Substitutions in a minibinder against a flavodoxin-like protein

The target was a flavodoxin-like domain-containing protein from a candidate division Zixibacteria bacterium.

Target sequence: MKGIDMKAIIVYQSAYGHVKQMAQSIEKGLEDSDVEVKLSVASETVPDDVLNYDALILGSPVRMGSIGDEMKTFIDRLGEIWMKSTAKNKIAGVFVSGGGFTSGIELTQISLYSTLIELGMVLVGFVNDMPGYGRGANQWGPFAQVGLDGKDGPGEECLTACQEYGKRLARVMKGFSG

Starting binder sequence: GEVFDISPAAYDKIFKEARKIIDQIIEDHGIEPENGAYYLNDDALKELLEKLAKLAKEEGASLAFVEQAAADVMAN

Computed backbone of the complex, before any changes:
Amino acid sequence: MKGIDMKAIIVYQSAYGHVKQMAQSIEKGLEDSDVEVKLSVASETVPDDVLNYDALILGSPVRMGSIGDEMKTFIDRLGEIWMKSTAKNKIAGVFVSGGGFTSGIELTQISLYSTLIELGMVLVGFVNDMPGYGRGANQWGPFAQVGLDGKDGPGEECLTACQEYGKRLARVMKGFSG
Amino acid sequence: GEVFDISPAAYDKIFKEARKIIDQIIEDHGIEPENGAYYLNDDALKELLEKLAKLAKEEGASLAFVEQAAADVMAN
Repeated sequence: MKGIDMKAIIVYQSAYGHVKQMAQSIEKGLEDSDVEVKLSVASETVPDDVLNYDALILGSPVRMGSIGDEMKTFIDRLGEIWMKSTAKNKIAGVFVSGGGFTSGIELTQISLYSTLIELGMVLVGFVNDMPGYGRGANQWGPFAQVGLDGKDGPGEECLTACQEYGKRLARVMKGFSG
Repeated sequence: GEVFDISPAAYDKIFKEARKIIDQIIEDHGIEPENGAYYLNDDALKELLEKLAKLAKEEGASLAFVEQAAADVMAN
């Protein structure tokens, strides 16, 4: 029952397709695990749509060492959900694309994580024995380092990590009843 | 000379200019997405670096700061 009825929304910011590629790989992992998925661009996402889903996954580029502007704007609009606690116990995940080496990726993952915890959600991280750990993910979740020309990523390890992350999210969604 | 902190408004301007530069290079070089994402070839990257150096001079900013802003653009 739960797996057939489980739905996730992936809200992401992407202009050059790098965050979108990651989102699509997470979507595949979720769909392969019988979770219905909506991919939604942050600037076009109505915040109350979050309430229709069992999981919220946020994807952002790094900008000035932190969350991208369109993603931050979306997050800032979640105040009513925060005040009413209407998203509590939903499953949550994050993914991030950075331009350069180290470039604020971990800080951005943590900043997204802080928001999701504030909403009372259950954050699903990444485990060091999952495919793609290292070059494609850290303990906070999948990440990419794309470089000035984009050629470094998202790479195969990152996209593998994204797909495995989707499978893990689905496993937690199916096992959690809160 | 010293590099001083750039205000949030100055960063935003440089980010937007870098985005315009990248978009124009993509168009001028006929770059098509591969699996939905954009990758700059060697000639496009060379042109990008030249234009970022010019932008840095025009804005009175370090090249490293301008390149970081452009990398933030590309991470999208």

All structures and binding effects described here were inferred by computation, not observed in experiments.

Trial 1, L40V + L52K, was predicted to destabilize the complex severely relative to the starting design, the first reference. Binder loop residue Leu40 had rested against target Asp149 and shared a backbone hydrogen bond with it, while Leu52 in helix 2 had only grazed target Leu148. Valine's branching near the backbone might have strained the loop, but the variant could not be placed reliably on the target, leaving the cause uncertain.

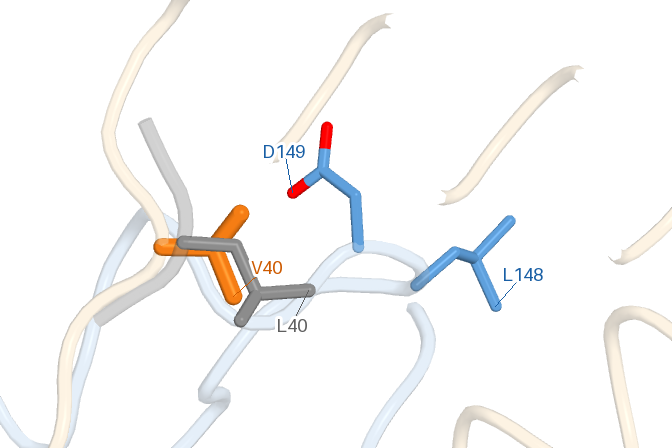
L40V near target Leu148 and Asp149, with the old side chain gray, the new one orange and the target's residues blue. Each close-up shows one of several predicted models, with close polar atoms joined by dashes; the text goes by what most predictions agree on, which may be fewer bonds.

In trial 2, R19E + I26V + L40F + L52K, predicted binding was greatly reduced, again without a dependable model. Binder Ile26 in helix 1 had lain against target Tyr16, and Arg19 had lightly touched it. Shortening Ile26 could have loosened the fit around that ring, although the charge reversal, the bulkier loop residue and the repeated L52K were also possible causes.

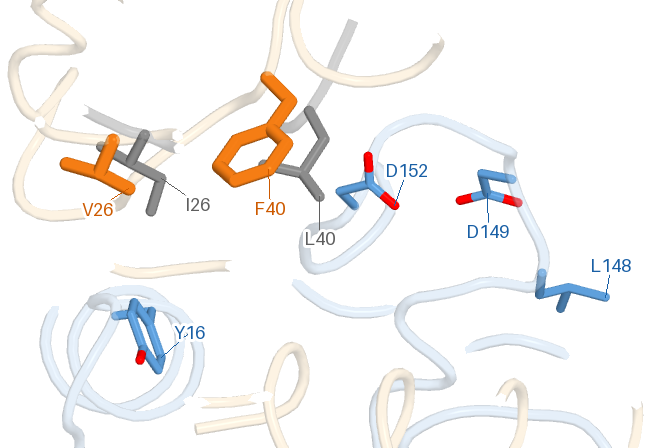
L40F and I26V with target Tyr16, Leu148, Asp149 and Asp152.

Trial 3, M74K + N76M, was expected to give a far weaker binder, and its position on the target was unresolved. Binder Met74 in helix 3 had contacted target residues Leu148 to Gly150. The terminal Asn76 had hydrogen-bonded to target Gln13 and to the loop from Ser14 to His18. Charging the first site and removing the polar side chain from the second could each have been costly.

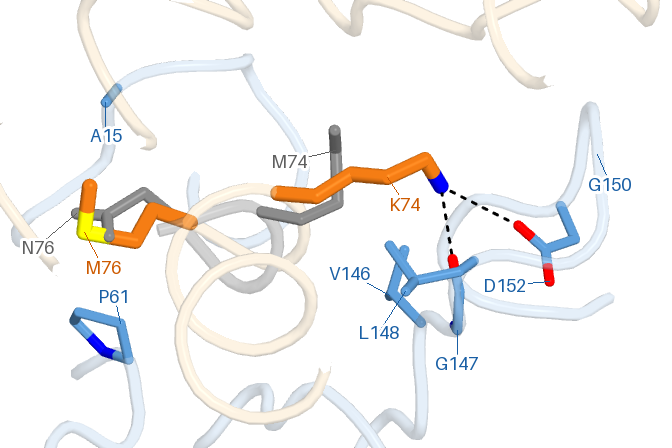
N76M and M74K with target Ala15, Pro61 and the loop around Leu148.

Trial 4, F15M + D23E + A70I + D72S, was predicted to impair binding severely and yielded no trustworthy arrangement. Binder Phe15 and Asp72 had both leaned on target Arg63, Asp72 had bonded to the backbone of target Met64, and Asp23 to target Tyr16. Binder Ala70 had been peripheral. With so much altered, no single substitution could be blamed.

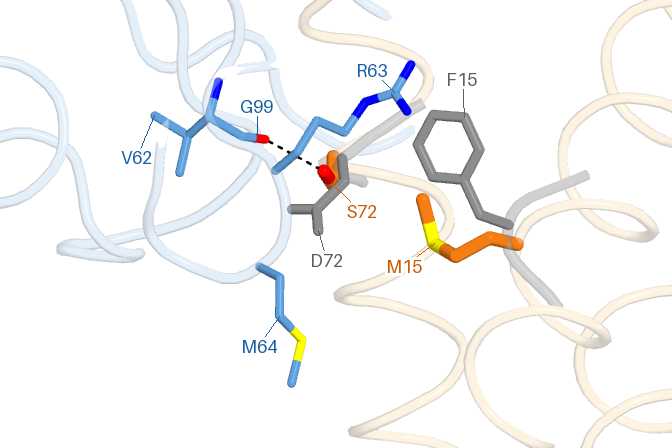
D72S and F15M with target Val62, Arg63, Met64 and Gly99.

With Q68S + N76S in trial 5, predicted binding was improved, and this variant became the reference. Binder position 68 made no persistent target contact before or after. Ser76 gave up asparagine's bonds to target Gln13 and Tyr16 through His18, kept backbone bonds to Ser14 and Ala15, and added one to Val19. Elsewhere, binder Arg19 engaged target Tyr16 and binder Leu49 reached target Leu148, while binder Asp72 lost its contacts with Arg63 and Met64. A smaller terminal residue may have seated better in the target loop, though the substitutions were not tested separately.

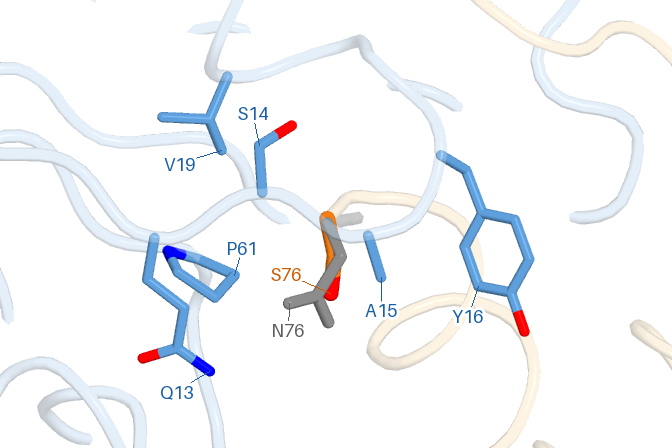
N76S with target Gln13 through Tyr16, Val19 and Pro61.

Trial 6, R19Q + A71G, was predicted to destabilize the complex greatly. Binder Arg19 had lain against target Tyr16 and hydrogen-bonded to it, whereas the shorter glutamine only brushed it. Binder Ala71 in helix 3 had fitted against target Gly99 and Leu148, which glycine scarcely reached. Binder Leu49 and Leu52 also lost their hold on Leu148. Both substitutions removed contact surface, and glycine may additionally have made the helix less stable.

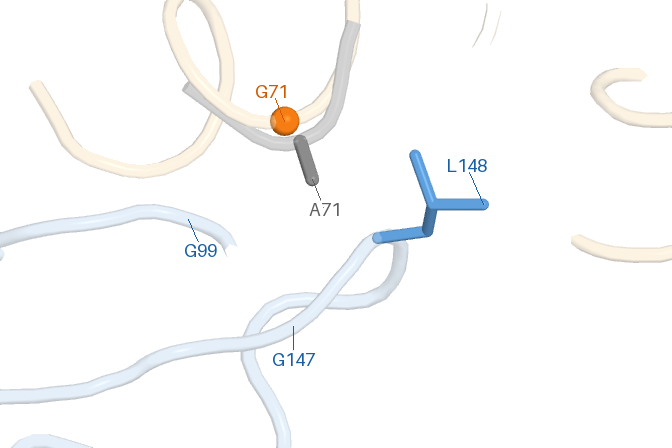
A71G with target Gly99, Gly147 and Leu148.

Predicted binding was essentially unchanged by Y11W + L49M in trial 7, so the reference was kept. Binder Tyr11 in helix 1 had touched target Met64, but tryptophan found no lasting contact. Met49 only skimmed target Leu148, and the salt bridge from binder Asp12 to target Arg63 disappeared. These contacts apparently contributed little.

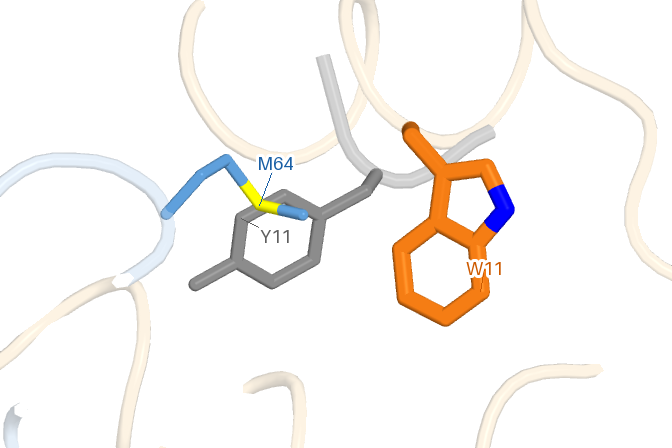
Y11W beside target Met64.

Trial 8, I6D + I22R + A53K + V73A, was expected to produce a much weaker binder, for which no reliable complex emerged. Binder Ile22 had pressed against target Tyr16 and Val73 had grazed it, while Ile6 and Ala53 had no regular target contact. Putting a long, charged arginine into the nonpolar surface beside Tyr16 was a plausible but unisolated cause.

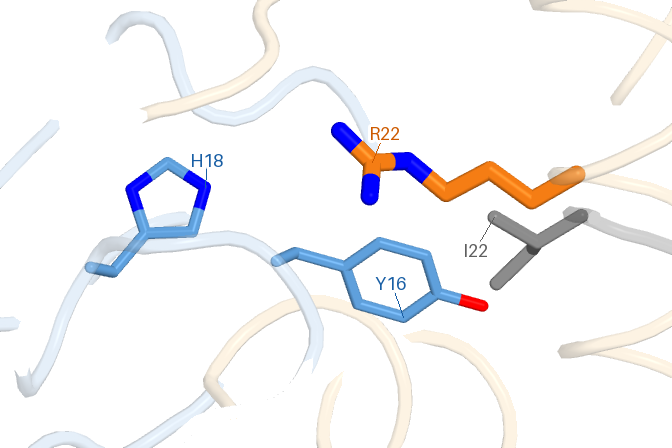
I22R with target Tyr16 and His18.

Trial 9, F15L + L49K + A64E + S68Q, was predicted to stabilize the complex and supplied the next reference. Restoring glutamine at binder position 68 in helix 3 now gave hydrogen bonds to target Thr102 and Ser103, which serine had not reached. Binder Lys49 still lay against target Leu148, presumably through its hydrocarbon stem. Binder Leu15 made less contact with target Arg63 than phenylalanine had, and Glu64, like alanine, had no steady partner. Binder Asp72 and Ser76 gained bonds to target Arg63 and Ala15, respectively, while the Asp12 salt bridge was lost. The added hydrogen bonds may have helped, but the gain belonged to the whole set.

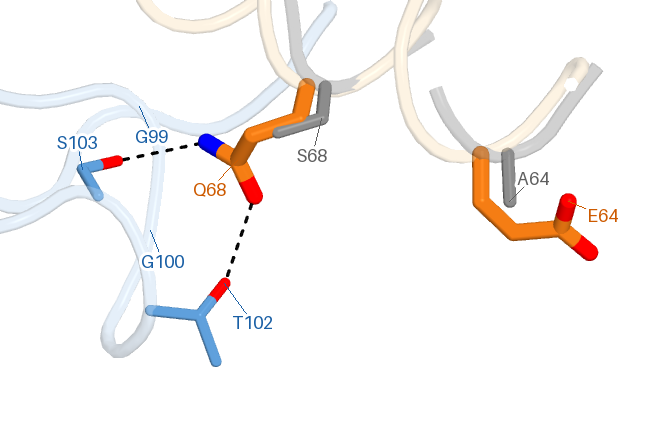
S68Q and A64E with target Gly99, Gly100, Thr102 and Ser103.

In trial 10, E17A + L52A left predicted binding about the same and was not retained. Binder position 17 stayed clear of the target, and trimming Leu52 removed its contact with target Leu148. That contact seemed dispensable, perhaps because other binder residues still surrounded Leu148.

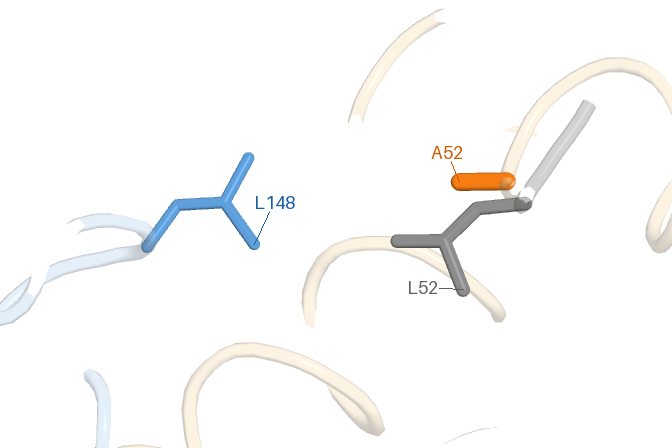
L52A beside target Leu148.

Trial 11, L45E + S76F, was predicted to impair binding drastically, leaving the binding geometry undetermined. Binder Leu45 in helix 2 had covered target Leu148 and Asp149, so glutamate would have brought negative charge beside both a nonpolar and an acidic residue. Phenylalanine, in turn, may have been too large for serine's place among target Ser14, Ala15 and Pro61.

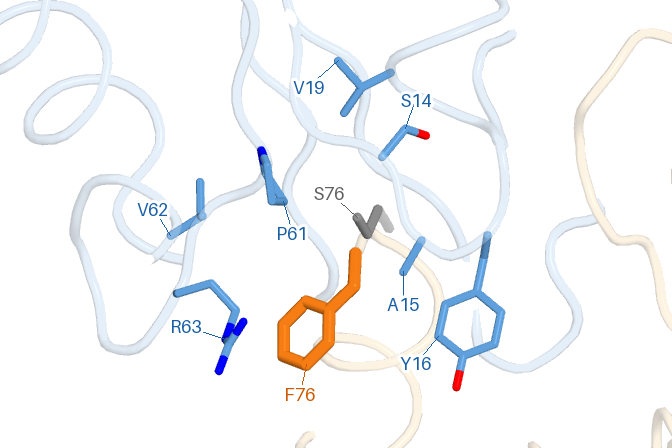
S76F with target Ser14 through Tyr16, Val19 and Pro61 through Arg63.

For D42W + M74Y in trial 12, predicted binding was sharply reduced. Tryptophan abolished the salt bridge between binder Asp42 in helix 2 and target Lys151 and made no lasting contact instead. Binder Met74 had spanned target Tyr16, Asp149 and Gly150, whereas tyrosine lay against Val146 and Leu148 and bonded through its backbone to His18. Binder Asn35 and Ala37 also let go of target Gln21. The lost charge pair, a rigid ring in place of flexible methionine, or both could have accounted for the decline.

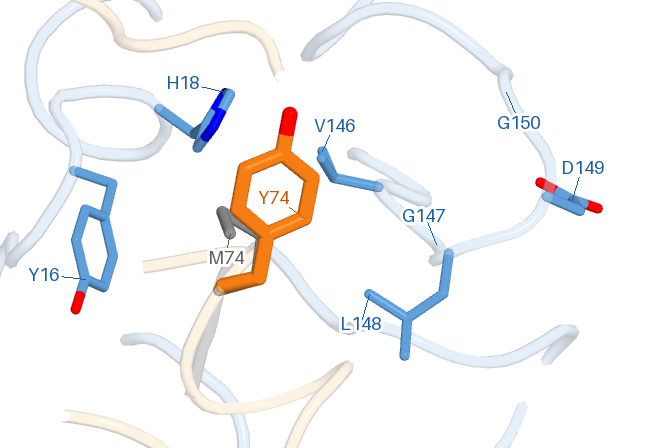
M74Y with target Tyr16, His18 and Val146 through Gly150.

Trial 13, R19Q + D23E + L52I + A75S, was expected to give a far weaker binder. Glutamine again lost binder Arg19's grip on target Tyr16, and binder Met74 and Gln68 lost contacts with target Tyr16 and Thr102, respectively. Yet binder Glu23 kept the hydrogen bond to Tyr16, Ile52 still met target Leu148, and Ser75 added a bond to the backbone of target Ser97. The extra bond did not rescue the design, and the echo of trial 6 cast suspicion on R19Q.

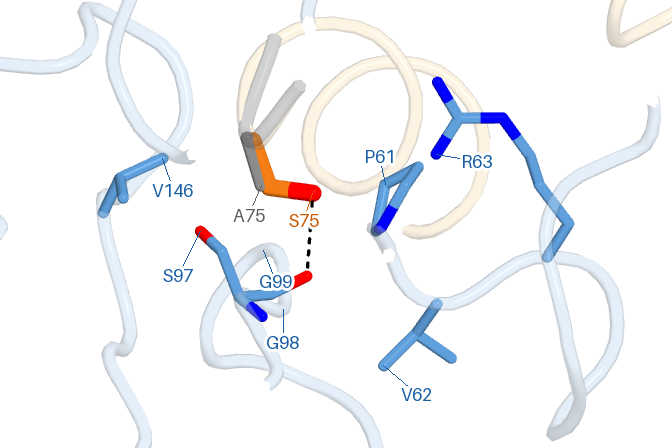
A75S with target Pro61 through Arg63, Ser97 through Gly99, and Val146.

Trial 14, Q68K + A71N, was predicted to impair binding, though less drastically. Binder Lys68 did not reproduce glutamine's hydrogen bonds to target Thr102 and Ser103. Asn71 kept alanine's contacts and added a bond to the backbone of target Leu148, but binder Asp72, Ala75 and Ser76 lost interactions with target Ser103, Ser97 and Ala15, respectively. Despite a new bond from Ser76 to target Arg63, the end of helix 3 seemed less well seated.

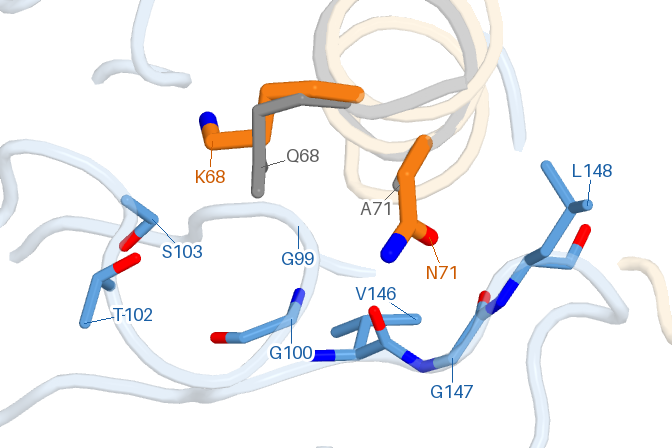
A71N and Q68K with target Gly99, Thr102, Ser103 and Val146 through Leu148.

In trial 15, I6D + A61S was predicted to improve binding and was carried forward as the reference. Neither binder loop position contacted the target consistently before or after, and the only gain was between binder Val73 and target Tyr16. The contacts did not readily explain the result. It did suggest that I6D alone had not caused the loss in trial 8.

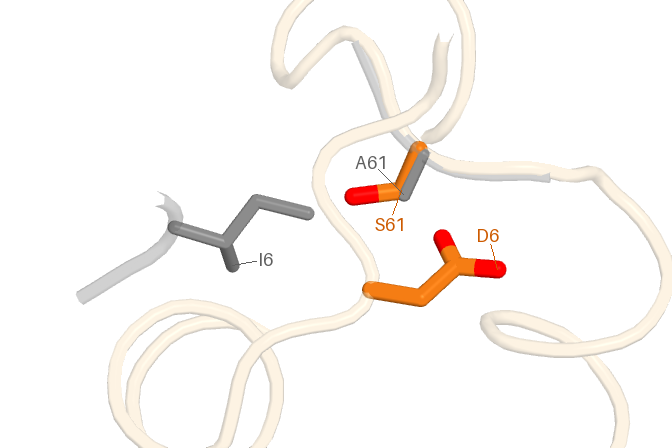
I6D and A61S, with the old binder superimposed on the new pose and no target residue near enough to draw.

Trial 16, N35Q + A37M + L40Q + A75H, was predicted to destabilize the complex severely and gave no credible placement. In the binder loop, Asn35 and Ala37 had met target Gln21, and Leu40 had paired with target Asp149. Binder Ala75 had nestled against target Ser97, Gly98 and Val146. Larger side chains may have crowded either alanine site, and every variant replacing Leu40 had now fared badly, though always alongside other substitutions.

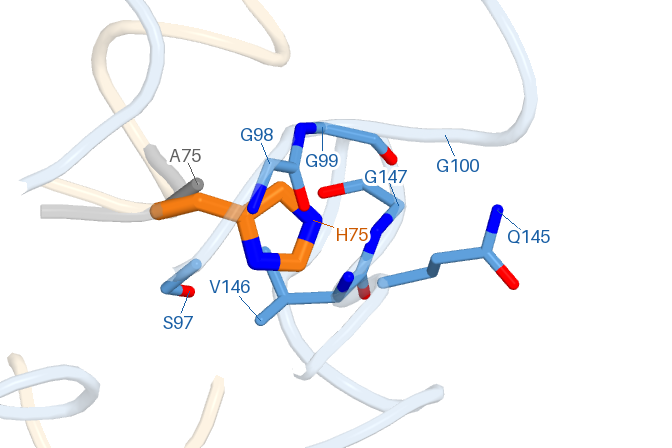
A75H, overlaid on the earlier design's pose, with target Ser97 through Gly100 and Gln145 through Gly147.

With L15F + R19E + E34I + S76R in trial 17, predicted binding was greatly reduced. Binder Glu19 lost arginine's hydrogen bond and close fit to target Tyr16. Binder Arg76 still bonded to the target loop through its backbone, but no longer to Val19, and binder Ala75 drew away from target Ser97. Binder Phe15 touched target Arg63 as leucine had, and position 34 remained marginal. The Asp12 salt bridge returned without compensating, so the losses around positions 19 and 76 were the likelier causes.

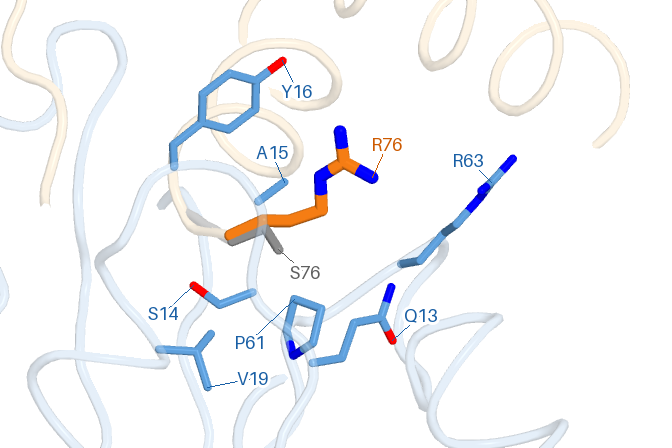
S76R with target Gln13 through Tyr16, Val19, Pro61 and Arg63.

The best design was the reference from trial 15, which was expected to be a far stronger binder than the starting design. It carried I6D + F15L + L49K + A61S + A64E + N76S, with position 68 returned to its original glutamine.

Final binder sequence: GEVFDDSPAAYDKILKEARKIIDQIIEDHGIEPENGAYYLNDDALKELKEKLAKLAKEEGSSLEFVEQAAADVMAS

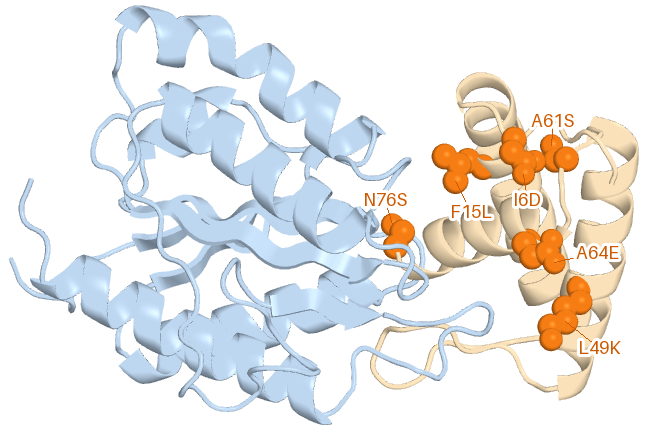
The final complex, with the target pale blue, the binder pale orange and side chains differing from the start as orange spheres.

Although all substitutions were made in combination, the predictions favored a consistent pattern. The target loop around Ser14 and Ala15 suited a small, polar serine at binder position 76, and designs with methionine, phenylalanine or arginine there fared poorly. Target Tyr16 was best served by hydrogen bonds from binder Arg19 and Asp23 and by nonpolar Ile22, Ile26 and Val73. Along target Leu148 to Lys151, the models favored binder Leu40 with its backbone bond, hydrophobic Leu45, flexible Met74 and acidic Asp42. Alanine suited binder positions 71 and 75, facing target Ser97 to Gly99. Glutamine was preferable to lysine at binder position 68, although its hydrogen bonds were not evident in the final model. Binder positions 11 and 49 tolerated change, position 52 accepted alanine, and the salt bridge to target Arg63 appeared optional. The predictions argued against replacing Arg19 or Leu40, adding charge at positions 22, 45 or 74, and putting bulky side chains at the binder's C-terminal end.